Target, V-type ATP synthase subunit D (atpD) from Coprothermobacter proteolyticus: MASTVSPNRMTLLALKRRYTISKRGLKLLKDKLEAMVKAFRDLYTEFDRERRYIEELMEAFVELLNQYESETSPAVRDRIRSMQLFQVEYELSTRMVFNIKVPFLDVSLKRMDIPDLYLQTGPAFYKALSVYEELLPHLLKLASLRNALHMMSVEIEKTRRRSNALEYNVVPELERTIKWVQQYLDEMERSQTVRIMKVKSMLEKERGNA

Starting antibody Fv: VH: QVELVQSGAEVKKPGESLKISCKGSGYSFTKYWIGWVRQAPGKGLEWMGIIYPGDSDTRYSPSFQGQVTISADKSISTAYLQWSSLKASDTAMYYCARETYTIYRDSSSTFYFDYWGQGTLVTVSS VL: DIALTQPASVSGSPGQSITISCTGTSSDVGGYNYVSWYQQHPGKAPKLMIYEVSNRPSGVSNRFSGSKSGNTASLTISGLQAEDEADYYCSSYAGSDNYVVFGGGTKLTVL

This is the structural model for those sequences.
Amino acid sequence: MASTVSPNRMTLLALKRRYTISKRGLKLLKDKLEAMVKAFRDLYTEFDRERRYIEELMEAFVELLNQYESETSPAVRDRIRSMQLFQVEYELSTRMVFNIKVPFLDVSLKRMDIPDLYLQTGPAFYKALSVYEELLPHLLKLASLRNALHMMSVEIEKTRRRSNALEYNVVPELERTIKWVQQYLDEMERSQTVRIMKVKSMLEKERGNA
Amino acid sequence: QVELVQSGAEVKKPGESLKISCKGSGYSFTKYWIGWVRQAPGKGLEWMGIIYPGDSDTRYSPSFQGQVTISADKSISTAYLQWSSLKASDTAMYYCARETYTIYRDSSSTFYFDYWGQGTLVTVSS
Amino acid sequence: DIALTQPASVSGSPGQSITISCTGTSSDVGGYNYVSWYQQHPGKAPKLMIYEVSNRPSGVSNRFSGSKSGNTASLTISGLQAEDEADYYCSSYAGSDNYVVFGGGTKLTVL
């Protein structure tokens, strides 16, 4: 490593400059990482809140479906399965989470008008439709939040890897290389002094032999 | 070196107010969550809540929501735990602790307390 | 409320290995790698011994190790020494209204 670096004063200055820039970069990267993790925690809290609300709605929905099955003949249930009960309207939007564009799917439901159905079903069916109208948009929001958490975790991992590389590899290697170059230059100065003294001694010996 | 230094022990009567402090040093105070943990005499640890001093985002355990106020003054690197009206049952040791984290690729995360204050004993008695 | 179950006490002789258990649910210990262990000597603040189930922070002896199986996490102390006598608490992030939940604590006695 150090042997691949030309040990001179210009190289030493370049190494010291790179060291300073790398230390500044490390601080910025650590600050960015910390901000990203806080944003992730906030998003996770939103995800958890949505999950709990959906669990409440799902429990209610399942109960209503059981009542619907007891109130409605198999023939009517089969007919309902073949029907389009809702018109789904959706919009794909983008939400910025700490400079990461995260897609979100916003969904709304419009109930189709099917008059004959009201005469063939009991009250649990309509209650179930009302719960479903609320449940589906929240389920899709939850899926969007989970995807957003995944996308953020990837960016956090990338940032952590870069931070670790600077902190534990690049900066320490620069420190070692700077120390080695400084030591080499100090040794070169001592060797130069000894070599000058040796040449001077050899020249004095030649004059005495002459 | 990271250090959390808490205010001194308090002896109070029921109904009195109290604000105890936790001063952080040796790190970027606004960049880490600070949590408060209660330990009643002879009992285990109870998580009370947490604050991010950078923006004052504050979260409470359901058991302590509305019972205490957690705040921070980032200009002096200090977090606070505050009661408006103390009860005898508030007698306990109170710790502040710095929370740190690891985020995994699968979107899961883990948070844990890497540095703790020395504790503040609060005694509430008639 | 979510609570992690630990034995009230465990004991061992110097040089032995002991294990302290921490049992939760699939919503906390079983579902996530959030388990941490804290050591608390009498009159002192807790000290982090293990994070992320099995990782040791700098300055913690390699005699301390952690593991998890199902809904149960374990702290193992090998080569038991007198200074290990303390209370030990597990914790986990629950992912509900509580960000962190602690176990009831285990008093370790070195005989």

The site is helical, with a hydrophobic patch (Val37, Phe40, Tyr44, Leu149) among many charged residues. Antibody residues carry H: (heavy) or L: (light), target residues have no prefix, and numbering is sequential along each chain. All structures and effects here are model predictions, untested by experiment. Each round alters the template, the best design so far, which at first has no reliable docked position.

## Round 1

Problem: What do H:Lys31Ser in CDR-H1 and H:Phe111Trp in CDR-H3 achieve?

Solution: Predicted binding stays equally poor. Neither version docks convincingly, so there are no contacts to compare, and the template stands.

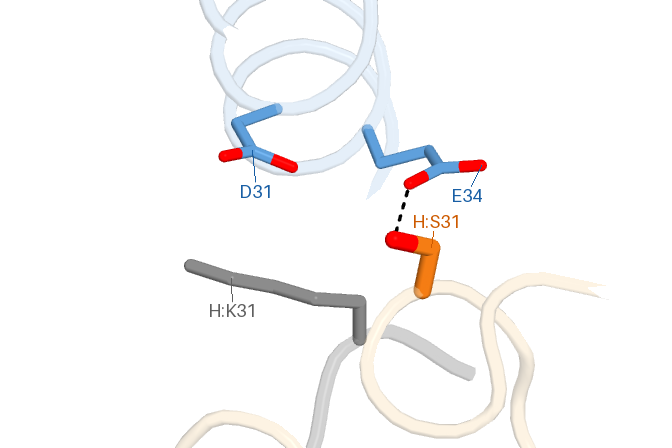
H:Lys31Ser with target Asp31 and Glu34 (old side chain gray, new orange, target blue). In every panel, a dashed line is a polar contact in that particular model; a bond that most other predictions lack is treated as absent in the text.

## Round 2

Problem: How does H:Ser28Arg in CDR-H1 fare?

Solution: It is expected to be just as poor a binder. Its placement remains uncertain, and the swap is dropped.

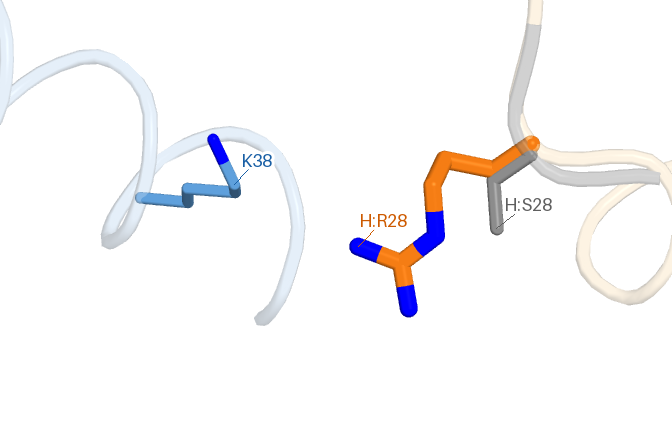
H:Ser28Arg with target Lys38, the old binder overlaid on the new pose.

## Round 3

Problem: What follows from H:Ser109Ala and H:Phe111Trp in CDR-H3?

Solution: Predicted affinity increases greatly, and both swaps enter the template. A defined complex appears, with H:Ala109 against Phe40 and Tyr44, and H:Trp111 against both rings and Arg41. A methyl and a broad indole plausibly suit this aromatic patch. Tryptophan did not rescue round 1, so alanine seems important, though it is never tried alone.

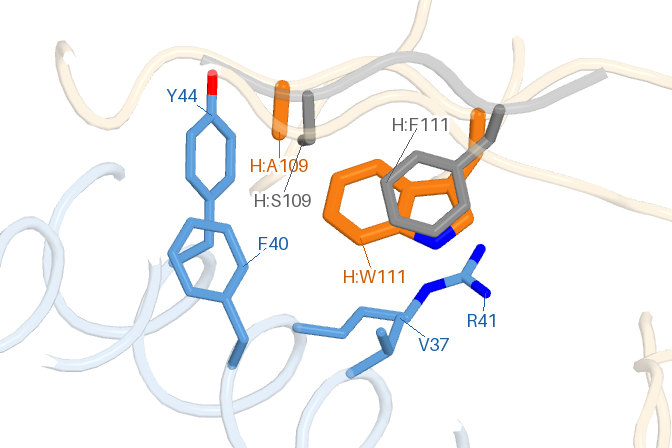
H:Ser109Ala and H:Phe111Trp with target Val37, Phe40, Arg41 and Tyr44.

## Round 4

Problem: What about H:Lys31Ser, H:Asp57Asn and H:Arg105Lys, one in each heavy-chain CDR?

Solution: The variant is predicted to bind more weakly and is set aside. H:Ser31 gains a hydrogen bond to Glu34 but loses lysine's salt bridge to Asp31. Neutral H:Asn57 still touches Lys38, without aspartate's salt bridge. H:Lys105, like arginine, sits near positive Arg161. Lost charge pairs may explain the decline, but no swap is isolated.

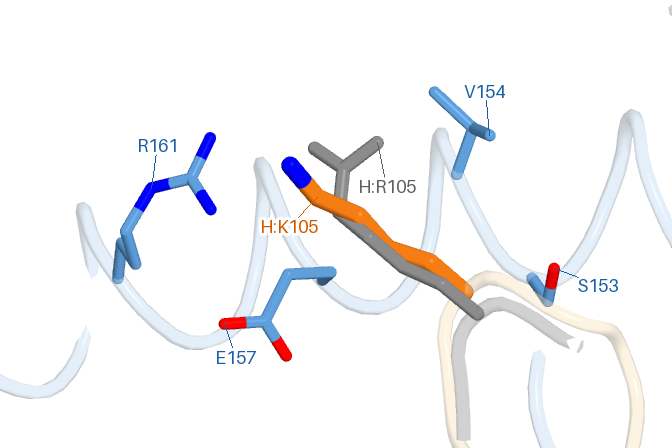
H:Arg105Lys with target Ser153, Val154, Glu157 and Arg161.

## Round 5

Problem: What does H:Arg105Pro do in CDR-H3?

Solution: Predicted affinity increases slightly, and proline is kept. It preserves backbone hydrogen bonds to His150 and Ser153 and adds contact with Glu157. Removing a positive charge near Arg161 may help, as may stiffening the loop.

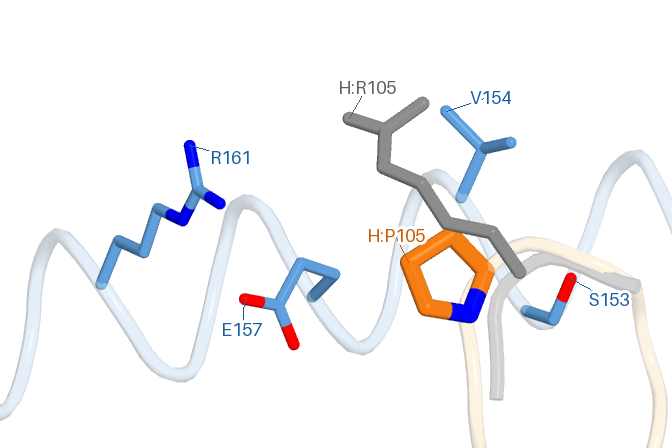
H:Arg105Pro with target Ser153, Val154, Glu157 and Arg161.

## Round 6

Problem: How does H:Lys31Ser combine with H:Ser107Ala in CDR-H3?

Solution: The pair is predicted to be damaging and is not adopted. H:Ser31 again bonds to Glu34. H:Ala107 still meets Leu149 but loses His150 and the backbone hydrogen bond to Ser153, while L:Tyr32 lets go of Arg51. These losses may account for the result.

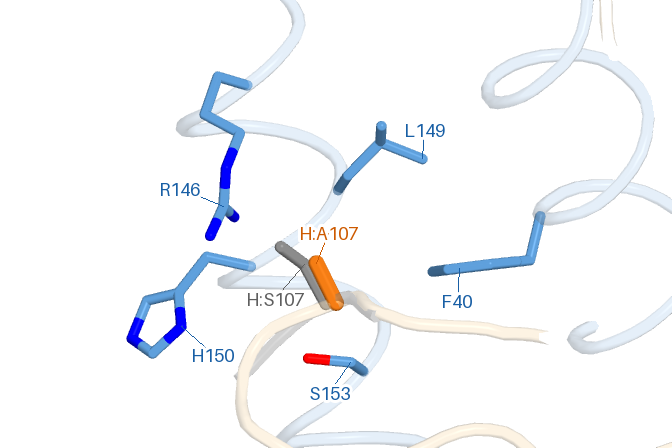
H:Ser107Ala with target Leu149, His150 and Ser153.

## Round 7

Problem: What happens with H:Glu99Trp at the base of CDR-H3?

Solution: Predicted affinity decreases sharply, so glutamate stays. H:Glu99 forms a salt bridge with Arg41, whereas the variant has no dependable binding mode. Lost charge pairing, added bulk or both could be responsible.

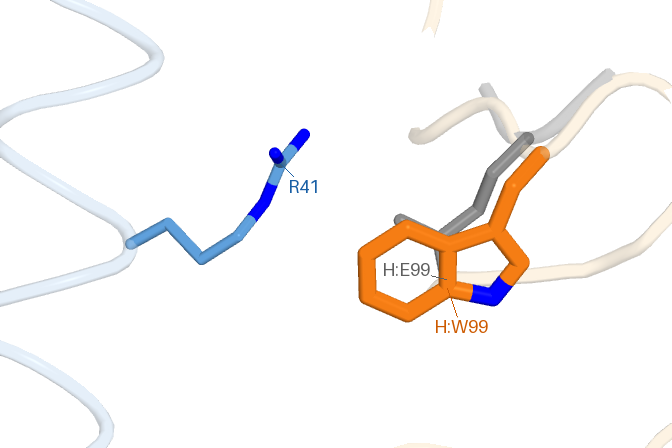
H:Glu99Trp with target Arg41.

## Round 8

Problem: What comes of H:Lys31Ser with H:Pro105Lys?

Solution: This is expected to be a weaker binder, and the template holds. H:Ser31 bonds to Glu34, but H:Lys105 only grazes His150 and Ser153, losing proline's backbone hydrogen bonds and its Glu157 contact. H:Ala109 also leaves Phe40, and H:Trp111 leaves Tyr44, suggesting a less firmly seated loop.

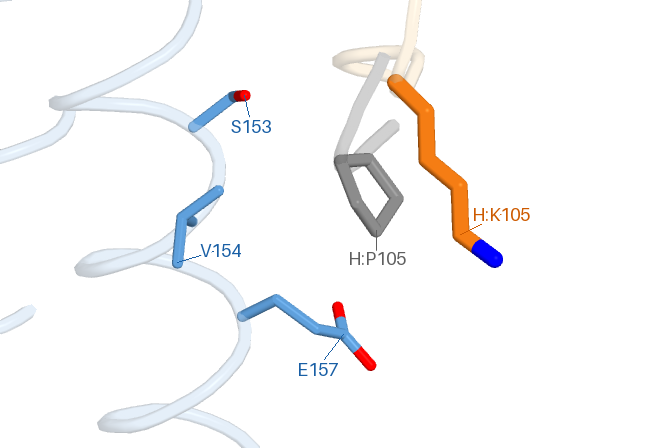
H:Pro105Lys with target Ser153, Val154 and Glu157.

## Round 9

Problem: What is the effect of L:Gly95Ser in CDR-L3?

Solution: Predicted affinity is about the same, and glycine remains. Where glycine skims Thr45 and Asp48, serine hydrogen-bonds to both and rests against Tyr44. L:Ser27 meanwhile loses bonds to Arg51 and Glu55, perhaps cancelling the gain.

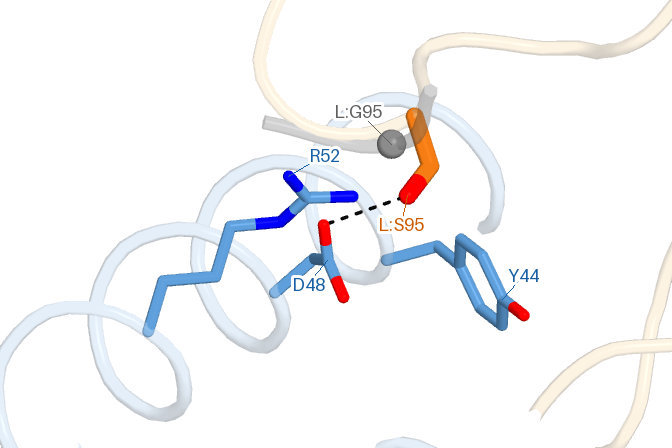
L:Gly95Ser with target Tyr44, Asp48 and Arg52.

## Round 10

Problem: How do H:Lys31Ser, H:Ser107Ala and H:Thr110Tyr fare together?

Solution: The trio is predicted to be slightly advantageous and joins the template. H:Ser31 bonds to Glu34, and H:Ala107 retains serine's contacts with Leu149, His150 and Ser153. Only H:Thr110Tyr separates this design from round 6, so it makes the difference, yet neither residue at that CDR-H3 position steadily touches the target. Its effect may be indirect, since L:Tyr32 gains hydrogen bonds to Asp48 and Arg52.

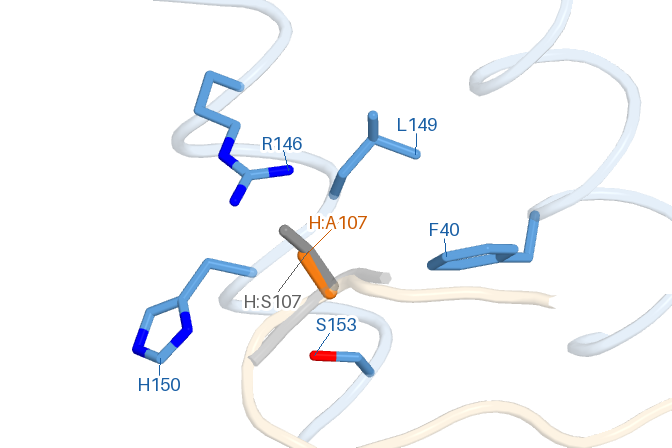
H:Ser107Ala with target Phe40, Leu149, His150 and Ser153.

## Round 11

Problem: What does H:Ser108Glu do in CDR-H3?

Solution: The antibody is predicted to bind far more weakly, so serine stays. Serine has no lasting target contact, yet with glutamate the complex is no longer reliably modelled. The contacts do not explain this; the loop may not accommodate the charge or size.

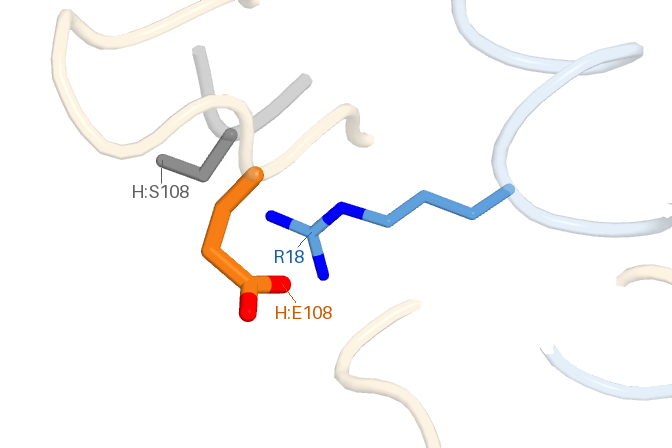
H:Ser108Glu with target Arg18, the old binder overlaid on the new pose.

## Round 12

Problem: What results from H:Ser28Arg with L:Val100Tyr in CDR-L3?

Solution: Predicted affinity increases, and both swaps are carried forward. H:Ser28 hardly reaches Glu34, whereas H:Arg28 lies against Lys30 and Asp31 and forms salt bridges with Asp31 and Glu34. L:Tyr100 merely brushes Arg41, where valine had no steady contact. The new charge pairs are a plausible cause, though the swaps are not separated. In round 2, arginine presumably had no settled interface to strengthen.

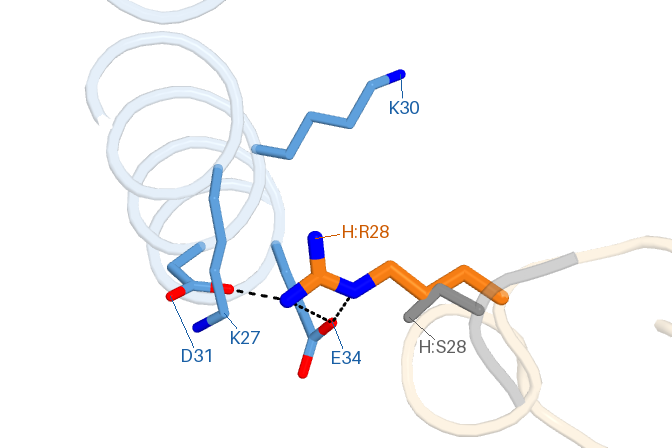
H:Ser28Arg with target Lys27, Lys30, Asp31 and Glu34.

## Round 13

Problem: What do H:Arg28Gln, H:Asp57Gln and H:Pro105Arg do together?

Solution: Predicted binding is essentially unchanged, and the template stands. H:Gln28 gives up both salt bridges. H:Gln57 trades the Lys38 salt bridge for a hydrogen bond but removes a negative charge near Asp42. H:Arg105 now pairs with Glu157 and touches Val154. Gains and losses appear to balance.

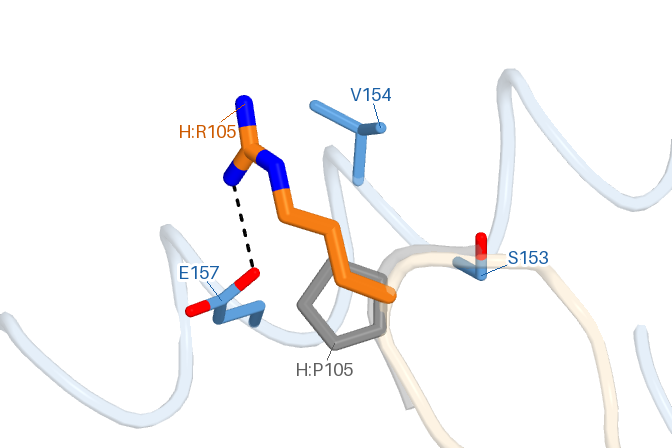
H:Pro105Arg with target Ser153, Val154 and Glu157.

## Round 14

Problem: How does H:Ala107Phe fare?

Solution: It is predicted to be tolerated without clear benefit, so alanine stays. The ring adds Phe47 and Arg146 to alanine's contacts, but backbone hydrogen bonds from H:Pro105 to His150 and H:Asp106 to Arg146 disappear, possibly offsetting the extra packing.

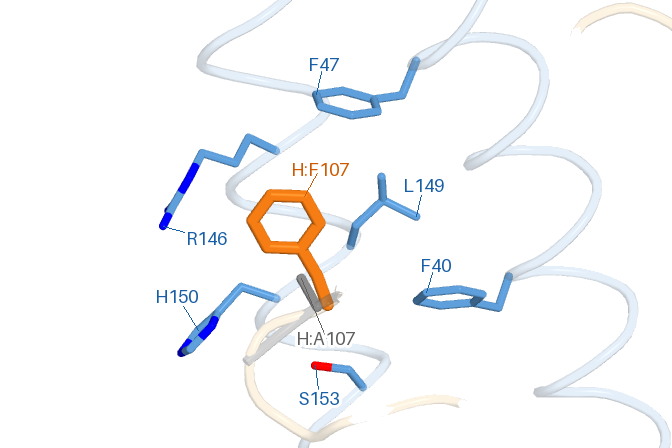
H:Ala107Phe with target Phe47, Arg146, Leu149 and His150.

## What the target wants

The best design, from round 12, is predicted to bind far more tightly than the start: VH: QVELVQSGAEVKKPGESLKISCKGSGYRFTSYWIGWVRQAPGKGLEWMGIIYPGDSDTRYSPSFQGQVTISADKSISTAYLQWSSLKASDTAMYYCARETYTIYPDASAYWYFDYWGQGTLVTVSS VL: DIALTQPASVSGSPGQSITISCTGTSSDVGGYNYVSWYQQHPGKAPKLMIYEVSNRPSGVSNRFSGSKSGNTASLTISGLQAEDEADYYCSSYAGSDNYYVFGGGTKLTVL

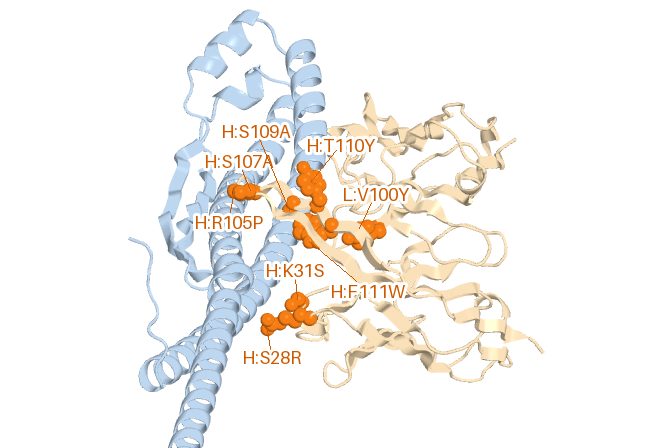
The final complex, with the target pale blue, the binder pale orange and side chains that differ from the start as orange spheres.

The predictions favor a hydrophobic CDR-H3 core, with small H:Ala109 and large H:Trp111 on Phe40 and Tyr44, and H:Tyr101 and H:Ile103 on Val37. H:Tyr104 through H:Ala107 add backbone hydrogen bonds along Arg146, His150 and Ser153. Proline has a slight edge at H:105, H:107 accepts alanine or phenylalanine, and tyrosine at H:110 seems to help indirectly.

Around this core, the models favor complementary charges: H:Arg28 for Asp31 and Glu34, H:Asp55 and H:Asp57 for Lys38, H:Glu99 for Arg41, and L:Asp97 for Arg49. They argue strongly against tryptophan at H:99 and glutamate at H:108, and both combinations containing H:Lys105 are predicted to be weaker. Extra contacts bring little expected gain when others are lost in exchange.